The target is the dual adapter for phosphotyrosine and 3-phosphotyrosine and 3-phosphoinositide.

Target sequence: FWASLGAFLFQLGTKEGYLTKQGGLVKTWKTRWFTLHRNELKYFKDQMSPEPIRILDLTECSAVQFDYSQERVNCFCLVFPFRTFYLCAKTGVEADEWIKILRWKLSQIRKQLDQREGTIRSRSFIFK

Starting binder sequence: SEEEELQEEIESLLKERNRVQARLKRLKKKGSSEKAIRETFSEKERIADRILRALDRYQEASQ

In silico complex, binder last:
């Protein structure tokens, strides 16, 4: 029971794959390998790269939004205080999957913050 | 007990979700239609939601 539940909780909110993102300084579109684990969204030059180009802390992310303003399809954005990241998936299904898992992660982060402010103790079954 | 009933429910849901996940992987590997993939993904999400709600009830019952 506990091992199966732990595996489910670990895999829940875990995703990886290629996304195309708009560059920061030069506004060209670049393909990056993205990984989502716990509250960290990392991107790498490719799947084989040992070091991430950047680590994004999702506790700082305020929104994940469909982005219909780009001439590219299957786009969404991640809103951070320091920057908005514009991302596009290869297919509509993949874009939907990313948006749903990222929004779910944001809701879990907000739920955990509310519990810490409103309760004496934290539950031990939730990954932090 | 309520805790034992919730544990059995969660175990059953975990098995069902694993079957749906395996089916989803096979559909993607075969290049199946977007409709089939979306429907299977939605089924997996609904089961995950049921597990989380049952887990919340389990944690409340153990308080």
């Amino acid at each position: 029971f506990w091992a199966s539940l732990g595996a489910f909780l670990f895999q829940l909110g875990t995703k990886e794959g290629y996304l195309t993102k708009q560059g920061g300084l030069v506004k060209t579109w670049k393909t990056r390998w993205f990984t989502l684990h716990r509250n960290e969204l990392k991107y790498f030059k490719d799947q084989m790269s040992p070091e991430p180009i950047r680590i994004l802390d999702l506790t700082e992310c305020s929104a994940v939004q469909f982005d219909y303003s780009q001439e590219r399809v299957n786009c969404f954005c991640l809103v951070f205080p320091f920057r908005t990241f514009y991302l596009c998936a290869k297919t509509g299904v993949e874009a939907d999957e990313w948006i749903k898992i990222l929004r779910w992660k944001l809701s879990q982060i907000r739920k955990q913050l509310d519990q810490r402010e409103g309760t004496i103790r934290s539950r031990s079954f939730i990954f932090k | 007990s309520e805790e034992e009933e919730l544990q059995e429910e969660i175990e059953s849901l975990l098995k069902e979700r694993n079957r749906v996940q395996a089916r989803l992987k096979r559909l993607k590997k075969k290049g199946s239609s977007e409709k089939a993939i979306r429907e299977t993904f939605s089924e997996k999400e609904r089961i995950a939601d049921r597990i989380l709600r049952a887990l919340d009830r389990y944690q409340e019952a153990s308080q």

All structures and outcomes described here are computed predictions, assessed at the binding interface, and none has been measured.

## Leu14 to Asn

Leu14, in the binder's first helix, packs against the target's Ser4, Leu5 and Phe8. Its replacement with Asn is predicted to perform far worse than the reference, the best design so far, which here is the starting sequence. No reliable bound structure emerges, probably because a small polar amide covers this largely hydrophobic patch poorly. Leu14 stays.

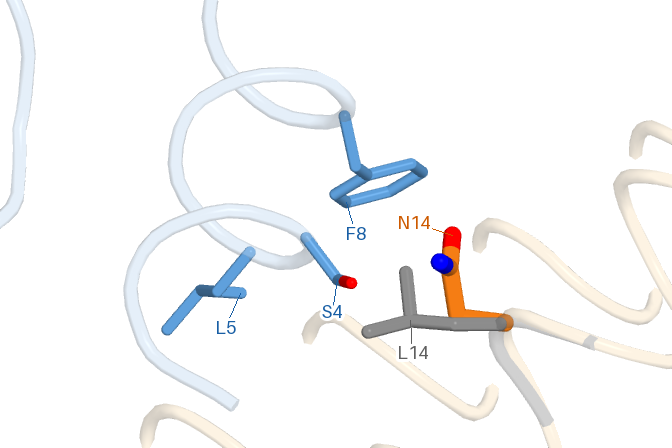
Leu14 to Asn, overlaid on the reference pose, with the old side chain in gray, the new one in orange and the target's Ser4, Leu5 and Phe8 in blue. Here and below, any dashes link polar atoms that lie close in one sampled model; the discussion ignores those that don't recur across predictions.

## Gln7 to Pro

Gln7, earlier in the same helix, rests against the target's Phe1. Next to the reference, the Pro variant is predicted to bind far worse, and its position on the target is uncertain. Proline lacks a backbone amide hydrogen and likely distorts the helix that also presents Ile10, Glu11 and Leu14. The replacement is dropped.

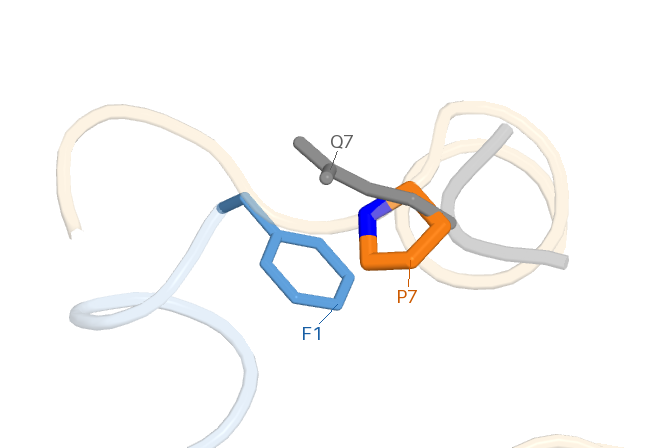
Gln7 to Pro, overlaid on the reference pose, with the target's Phe1.

## Leu55 to Ile

Leu55, in the binder's second helix, contacts the target's Leu5. Predicted binding with Ile worsens sharply, and no dependable pose is found. The two side chains are equally large and similarly hydrophobic, so shape is the likely cause: Ile branches next to the backbone, which alters its fit and suits a helix less well. Leu55 is retained.

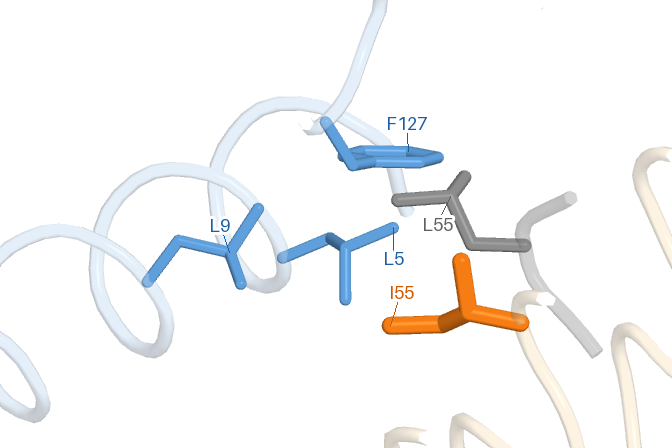
Leu55 to Ile, with the target's Leu5, Leu9 and Phe127.

## Arg17 to Ile

Arg17, in the first helix, lies against the target's Phe8. The Ile variant seems, in the prediction, to bind about as strongly as the reference. Ile also touches Phe8, which suggests that this contact needs no positive charge and that a short hydrocarbon can stand in for the stem of Arg. The reference is unchanged.

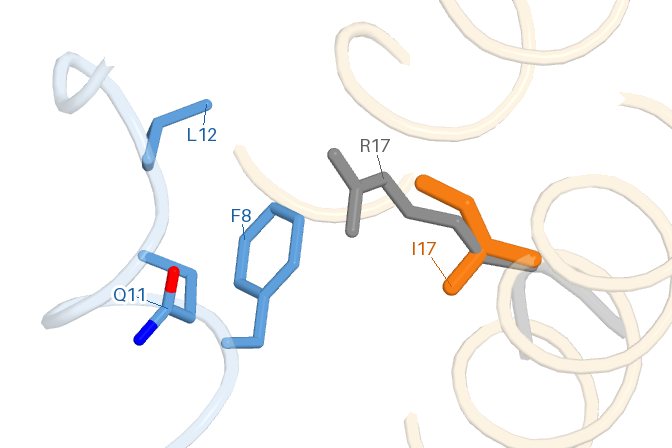
Arg17 to Ile, with the target's Phe8, Gln11 and Leu12.

## Phe41 to Tyr

Phe41, in the second helix, packs against the target's Glu97. Against the target, the Tyr form is predicted to perform worse than the reference. Its bound arrangement is unreliable, so the cause is unclear, although the site may accommodate a polar group on the ring poorly. Phe41 stays.

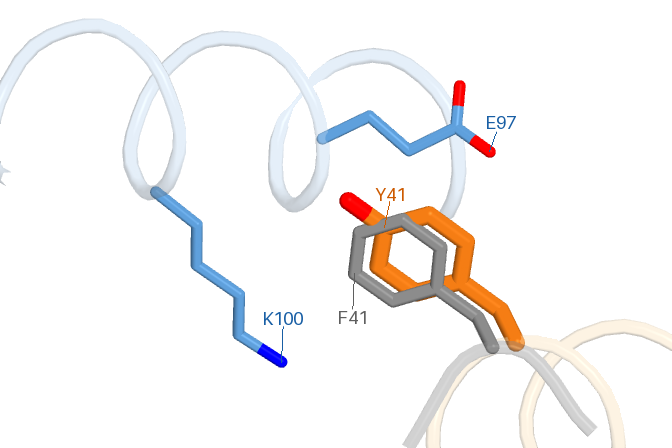
Phe41 to Tyr, with the target's Glu97 and Lys100.

## Glu45 to Phe

Glu45, one turn further along the second helix, forms a salt bridge with the target's Lys100. Next to the reference, the Phe variant is predicted to bind far better.

The new ring packs against the target's Ile101 and Trp104. Covering these hydrophobic side chains probably contributes more than the ion pair, which must compete with water. The target's Lys100 also finds other partners, a contact with the binder's Phe41 and a hydrogen bond from Ser42. Elsewhere, the binder's Arg38 settles against the target's Asp96, and its Lys28 no longer lies near the target's like-charged Lys15. This design becomes the reference.

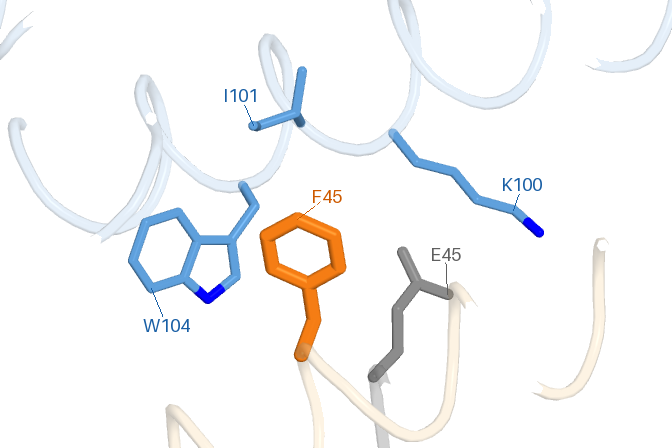
Glu45 to Phe, with the target's Lys100, Ile101 and Trp104.

## Asp56 to Glu

Asp56, in the second helix, has no consistent contact with the target. Predicted binding with Glu worsens. The longer side chain only grazes the target's Gln115, and this contact does not explain the decline. Asp56 is kept.

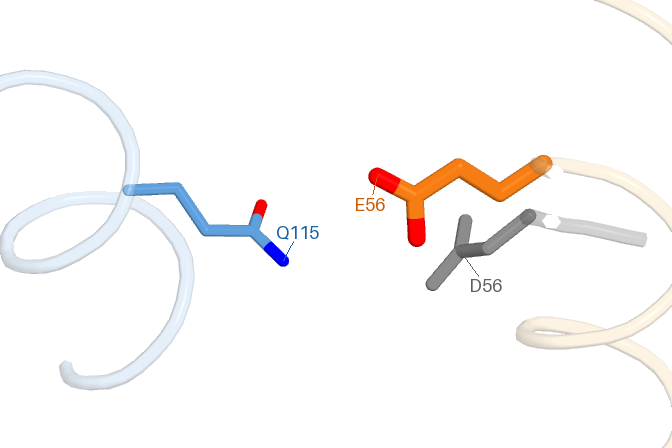
Asp56 to Glu, with the target's Gln115.

## Leu14 to Arg

The binder's Leu14, which covers the target's Ser4, Leu5 and Phe8, is now replaced with Arg. In the prediction, this variant seems to bind far less strongly than the reference and has no well-defined pose. Since both a short neutral amide and a long charged side chain fare badly here, the patch probably requires a nonpolar partner. Leu14 again stays.

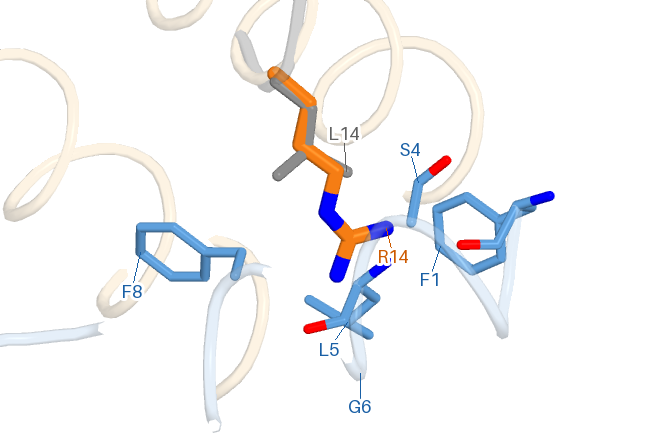
Leu14 to Arg, overlaid on the reference pose, with the target's Phe1, Ser4, Leu5, Gly6 and Phe8.

## Arg17 to Tyr

The binder's Arg17, still in contact with the target's Phe8, is replaced with Tyr. The Tyr form is predicted to perform better than the reference. Its partner remains Phe8, so the gain may lie in the quality of that contact. Ile made no difference here, which suggests that a broad aromatic ring offers something that hydrophobicity alone does not. Tyr17 joins Phe45 in the new reference.

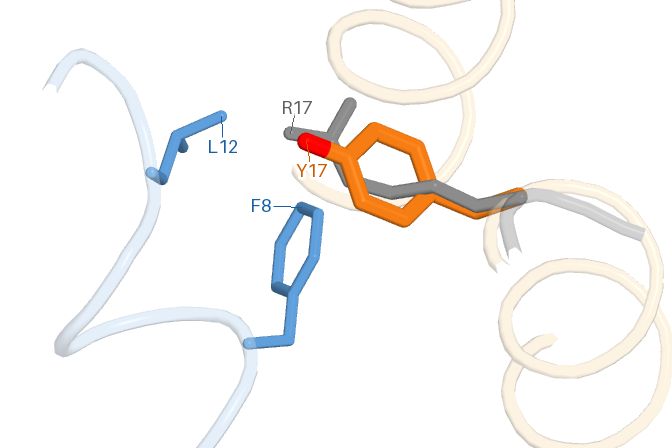
Arg17 to Tyr, with the target's Phe8 and Leu12.

## Leu52 to Glu

Leu52, in the second helix, packs against the target's Leu12. Next to the reference, the Glu variant is predicted to bind far worse.

Glu52 only brushes the target's Leu9, Leu12, Trp104, Gln108 and Lys111. The binder's Asp49 loses its hydrogen bond to the target's Gln108, and its Leu55 loses contact with Leu9. New contacts, from the binder's Ala48 to Leu12 and from Asp56 to Lys111 through a salt bridge, do not compensate. A carboxylate in these largely hydrophobic surroundings probably costs too much in lost hydration. Leu52 is retained.

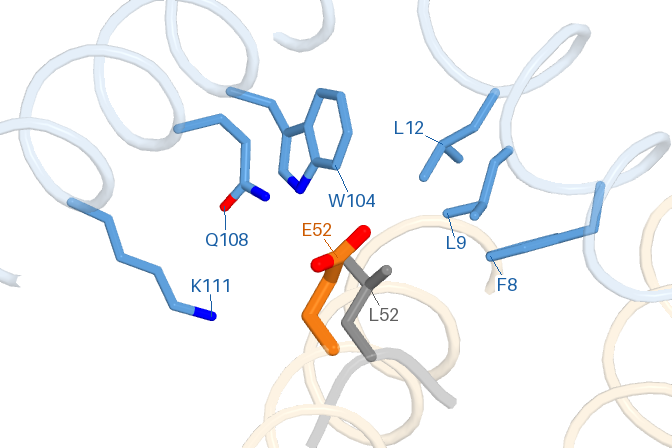
Leu52 to Glu, with the target's Phe8, Leu9, Leu12, Trp104, Gln108 and Lys111.

## Asp49 to Glu

Asp49, in the second helix, forms hydrogen bonds with the target's Trp104 and Gln108. Predicted binding with Glu worsens. Both bonds disappear, leaving a marginal contact with Trp104, and the binder's Lys28 again approaches the target's Lys15. The charge is the same, so the extra methylene probably moves the carboxylate out of hydrogen-bonding position. Asp49 stays.

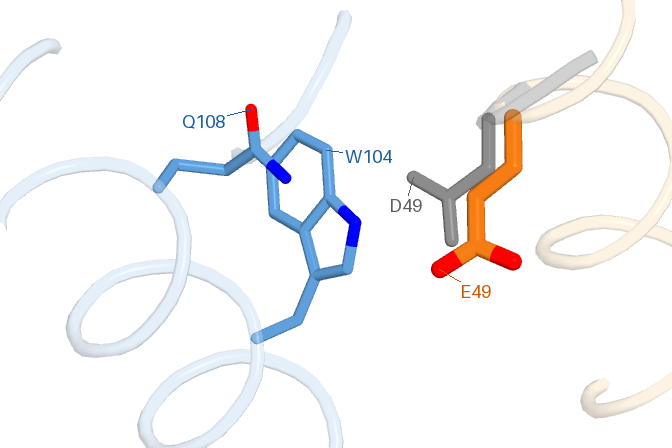
Asp49 to Glu, with the target's Trp104 and Gln108.

## Phe41 to His

In the current reference, the binder's Phe41 lies against the target's Glu97 and Lys100. The His variant seems, in the prediction, to bind less strongly. His keeps both contacts, but its smaller, more polar ring may cover the hydrocarbon stems of these residues less well. Together with the Tyr result, this points to a preference for a fully nonpolar ring. Phe41 is kept.

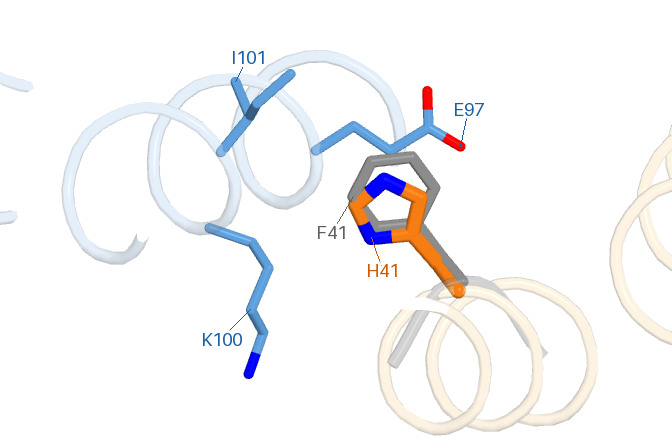
Phe41 to His, with the target's Glu97, Lys100 and Ile101.

## Glu34 to Arg

Glu34, near the start of the second helix, touches the target's Val93. The Arg form is predicted to perform better than the reference.

Arg34 lies along the target's Gly92, Val93 and Asp96 and forms a salt bridge with Asp96. Placing a long, positive side chain beside this acidic residue is the likely source of the gain. The binder's Phe41 also reaches the target's Ile101, and Phe45 reaches Lys100. Two hydrogen bonds are lost, from the binder's Arg38 to the Gly92 backbone and from Ser42 to Lys100. The design becomes the reference, carrying Tyr17, Arg34 and Phe45.

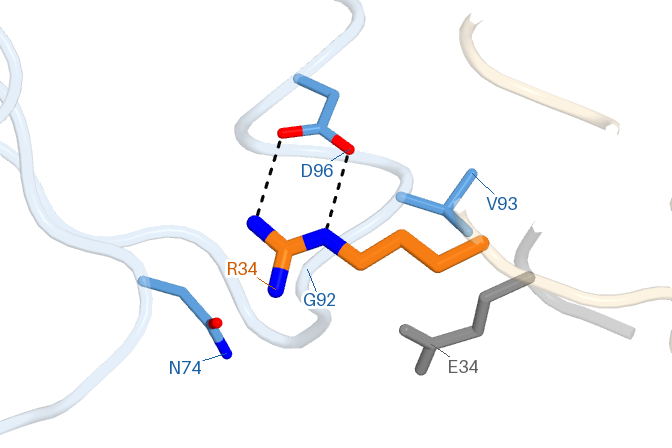
Glu34 to Arg, with the target's Asn74, Gly92, Val93 and Asp96.

## Ile51 to Met

Ile51, in the second helix, packs against the target's Phe8. Next to the reference, the Met variant is predicted to bind far worse.

Met still touches Phe8, but the binder's Ala48 shifts from Phe8 to the target's Leu12. The binder's Leu14 also loses contact with Ser4, and its Arg38 no longer packs against Asp96. These scattered changes suggest that the longer, more flexible side chain disturbs how the whole binder sits. Ile51 stays.

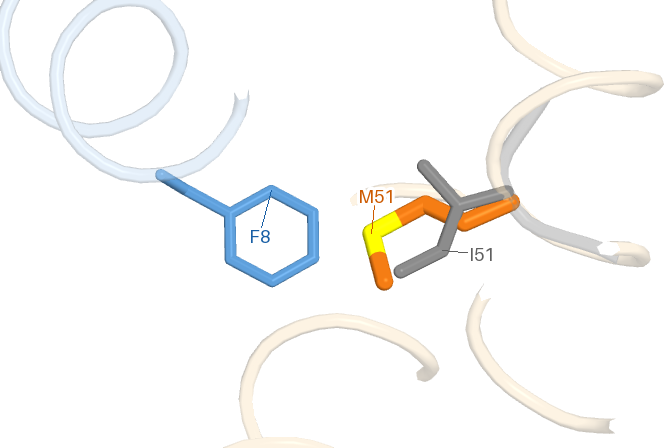
Ile51 to Met, with the reference binder overlaid on the new pose and the target's Phe8 shown.

## Leu24 to Ile

Leu24, in the first helix, makes only a glancing contact with the target's Glu97. Predicted binding with Ile holds, and the contact remains marginal. The binder's Arg34 gains a hydrogen bond to the target's Gly92 backbone, while Phe41 loses contact with Ile101. Branching probably matters little at such a peripheral position. The reference keeps Leu24.

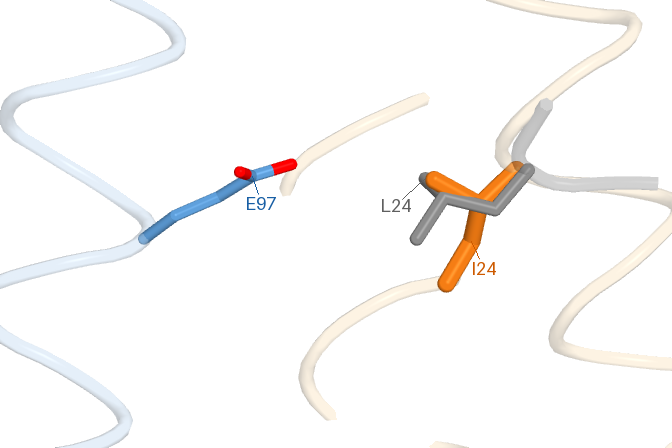
Leu24 to Ile, with the target's Glu97.

## Glu11 to Ala

Glu11, in the first helix, rests against the target's Phe1. The Ala variant seems, in the prediction, to bind about as strongly as the reference. Ala keeps the contact, so the part of the residue nearest the backbone probably supplies it and the carboxylate adds little. The replacement is not carried forward.

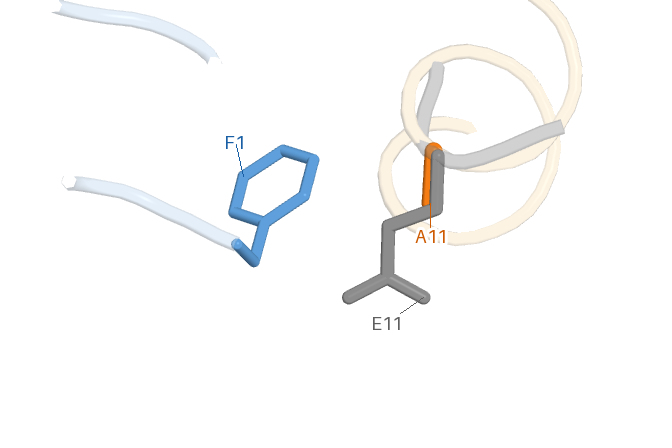
Glu11 to Ala, with the target's Phe1.

## Gln7 to Tyr

The binder's Gln7, which also touches the target's Phe1, is replaced with Tyr. The Tyr form is predicted to perform on a par with the reference. It contacts Phe1 without any evident benefit from pairing two rings. This tolerance supports the inference that Pro acts through the backbone at this position. Gln7 stays.

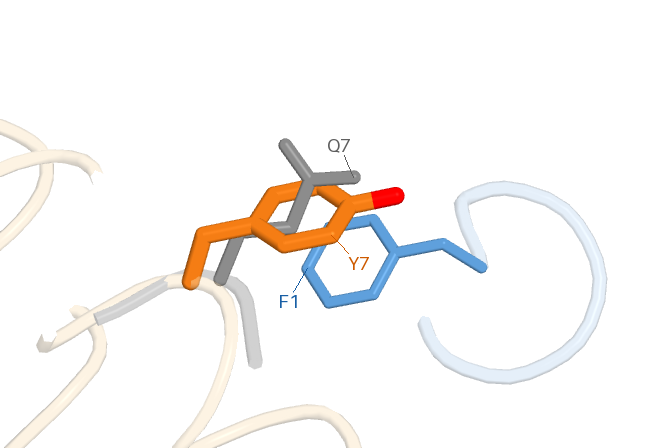
Gln7 to Tyr, with the target's Phe1.

## Final design

The best design carries three replacements: Arg17 to Tyr, Glu34 to Arg and Glu45 to Phe. It is predicted to bind far better than the starting design, and its interface is modelled with confidence.

Final binder sequence: SEEEELQEEIESLLKEYNRVQARLKRLKKKGSSRKAIRETFSEKFRIADRILRALDRYQEASQ

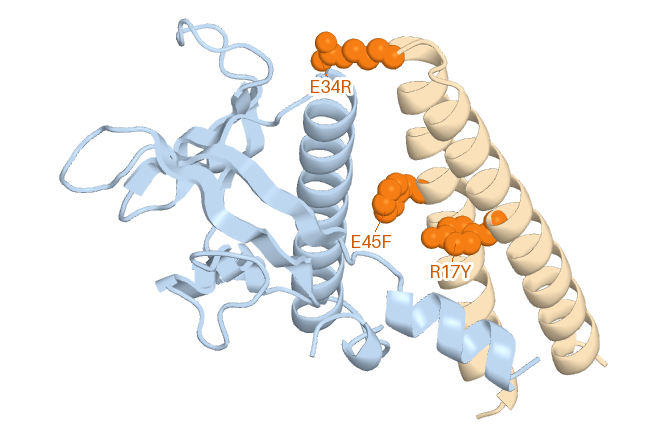
The final complex, with the target in pale blue, the binder in pale orange and the side chains that differ from the start as orange spheres.

## What the predictions favor

The predictions favor closely fitted nonpolar side chains over the target's Leu5, Phe8, Leu9 and Leu12. The binder supplies these through Leu14, Ile51, Leu52 and Leu55, with an aromatic Tyr17 beside Phe8. On the neighboring surface, they favor Phe45 against the target's Lys100, Ile101 and Trp104, the largest single gain, and Phe41 against Glu97, Lys100 and Ile101.

Polar side chains are favored where their charge and length match a partner. The binder's Arg34 joins Arg38 in pairing with the target's Asp96, and the short Asp49 forms hydrogen bonds with Trp104 and Gln108. Binder positions 7, 11 and 24 tolerate some change but show no predicted gain.

The changes to avoid are polar or charged residues at binder positions 14 and 52, more polar rings at 41, proline within the first helix, and lengthening Asp49 or Asp56 to Glu. Even Ile51 to Met and Leu55 to Ile carry large predicted losses, so this target appears to require the right side-chain shape as well as hydrophobicity.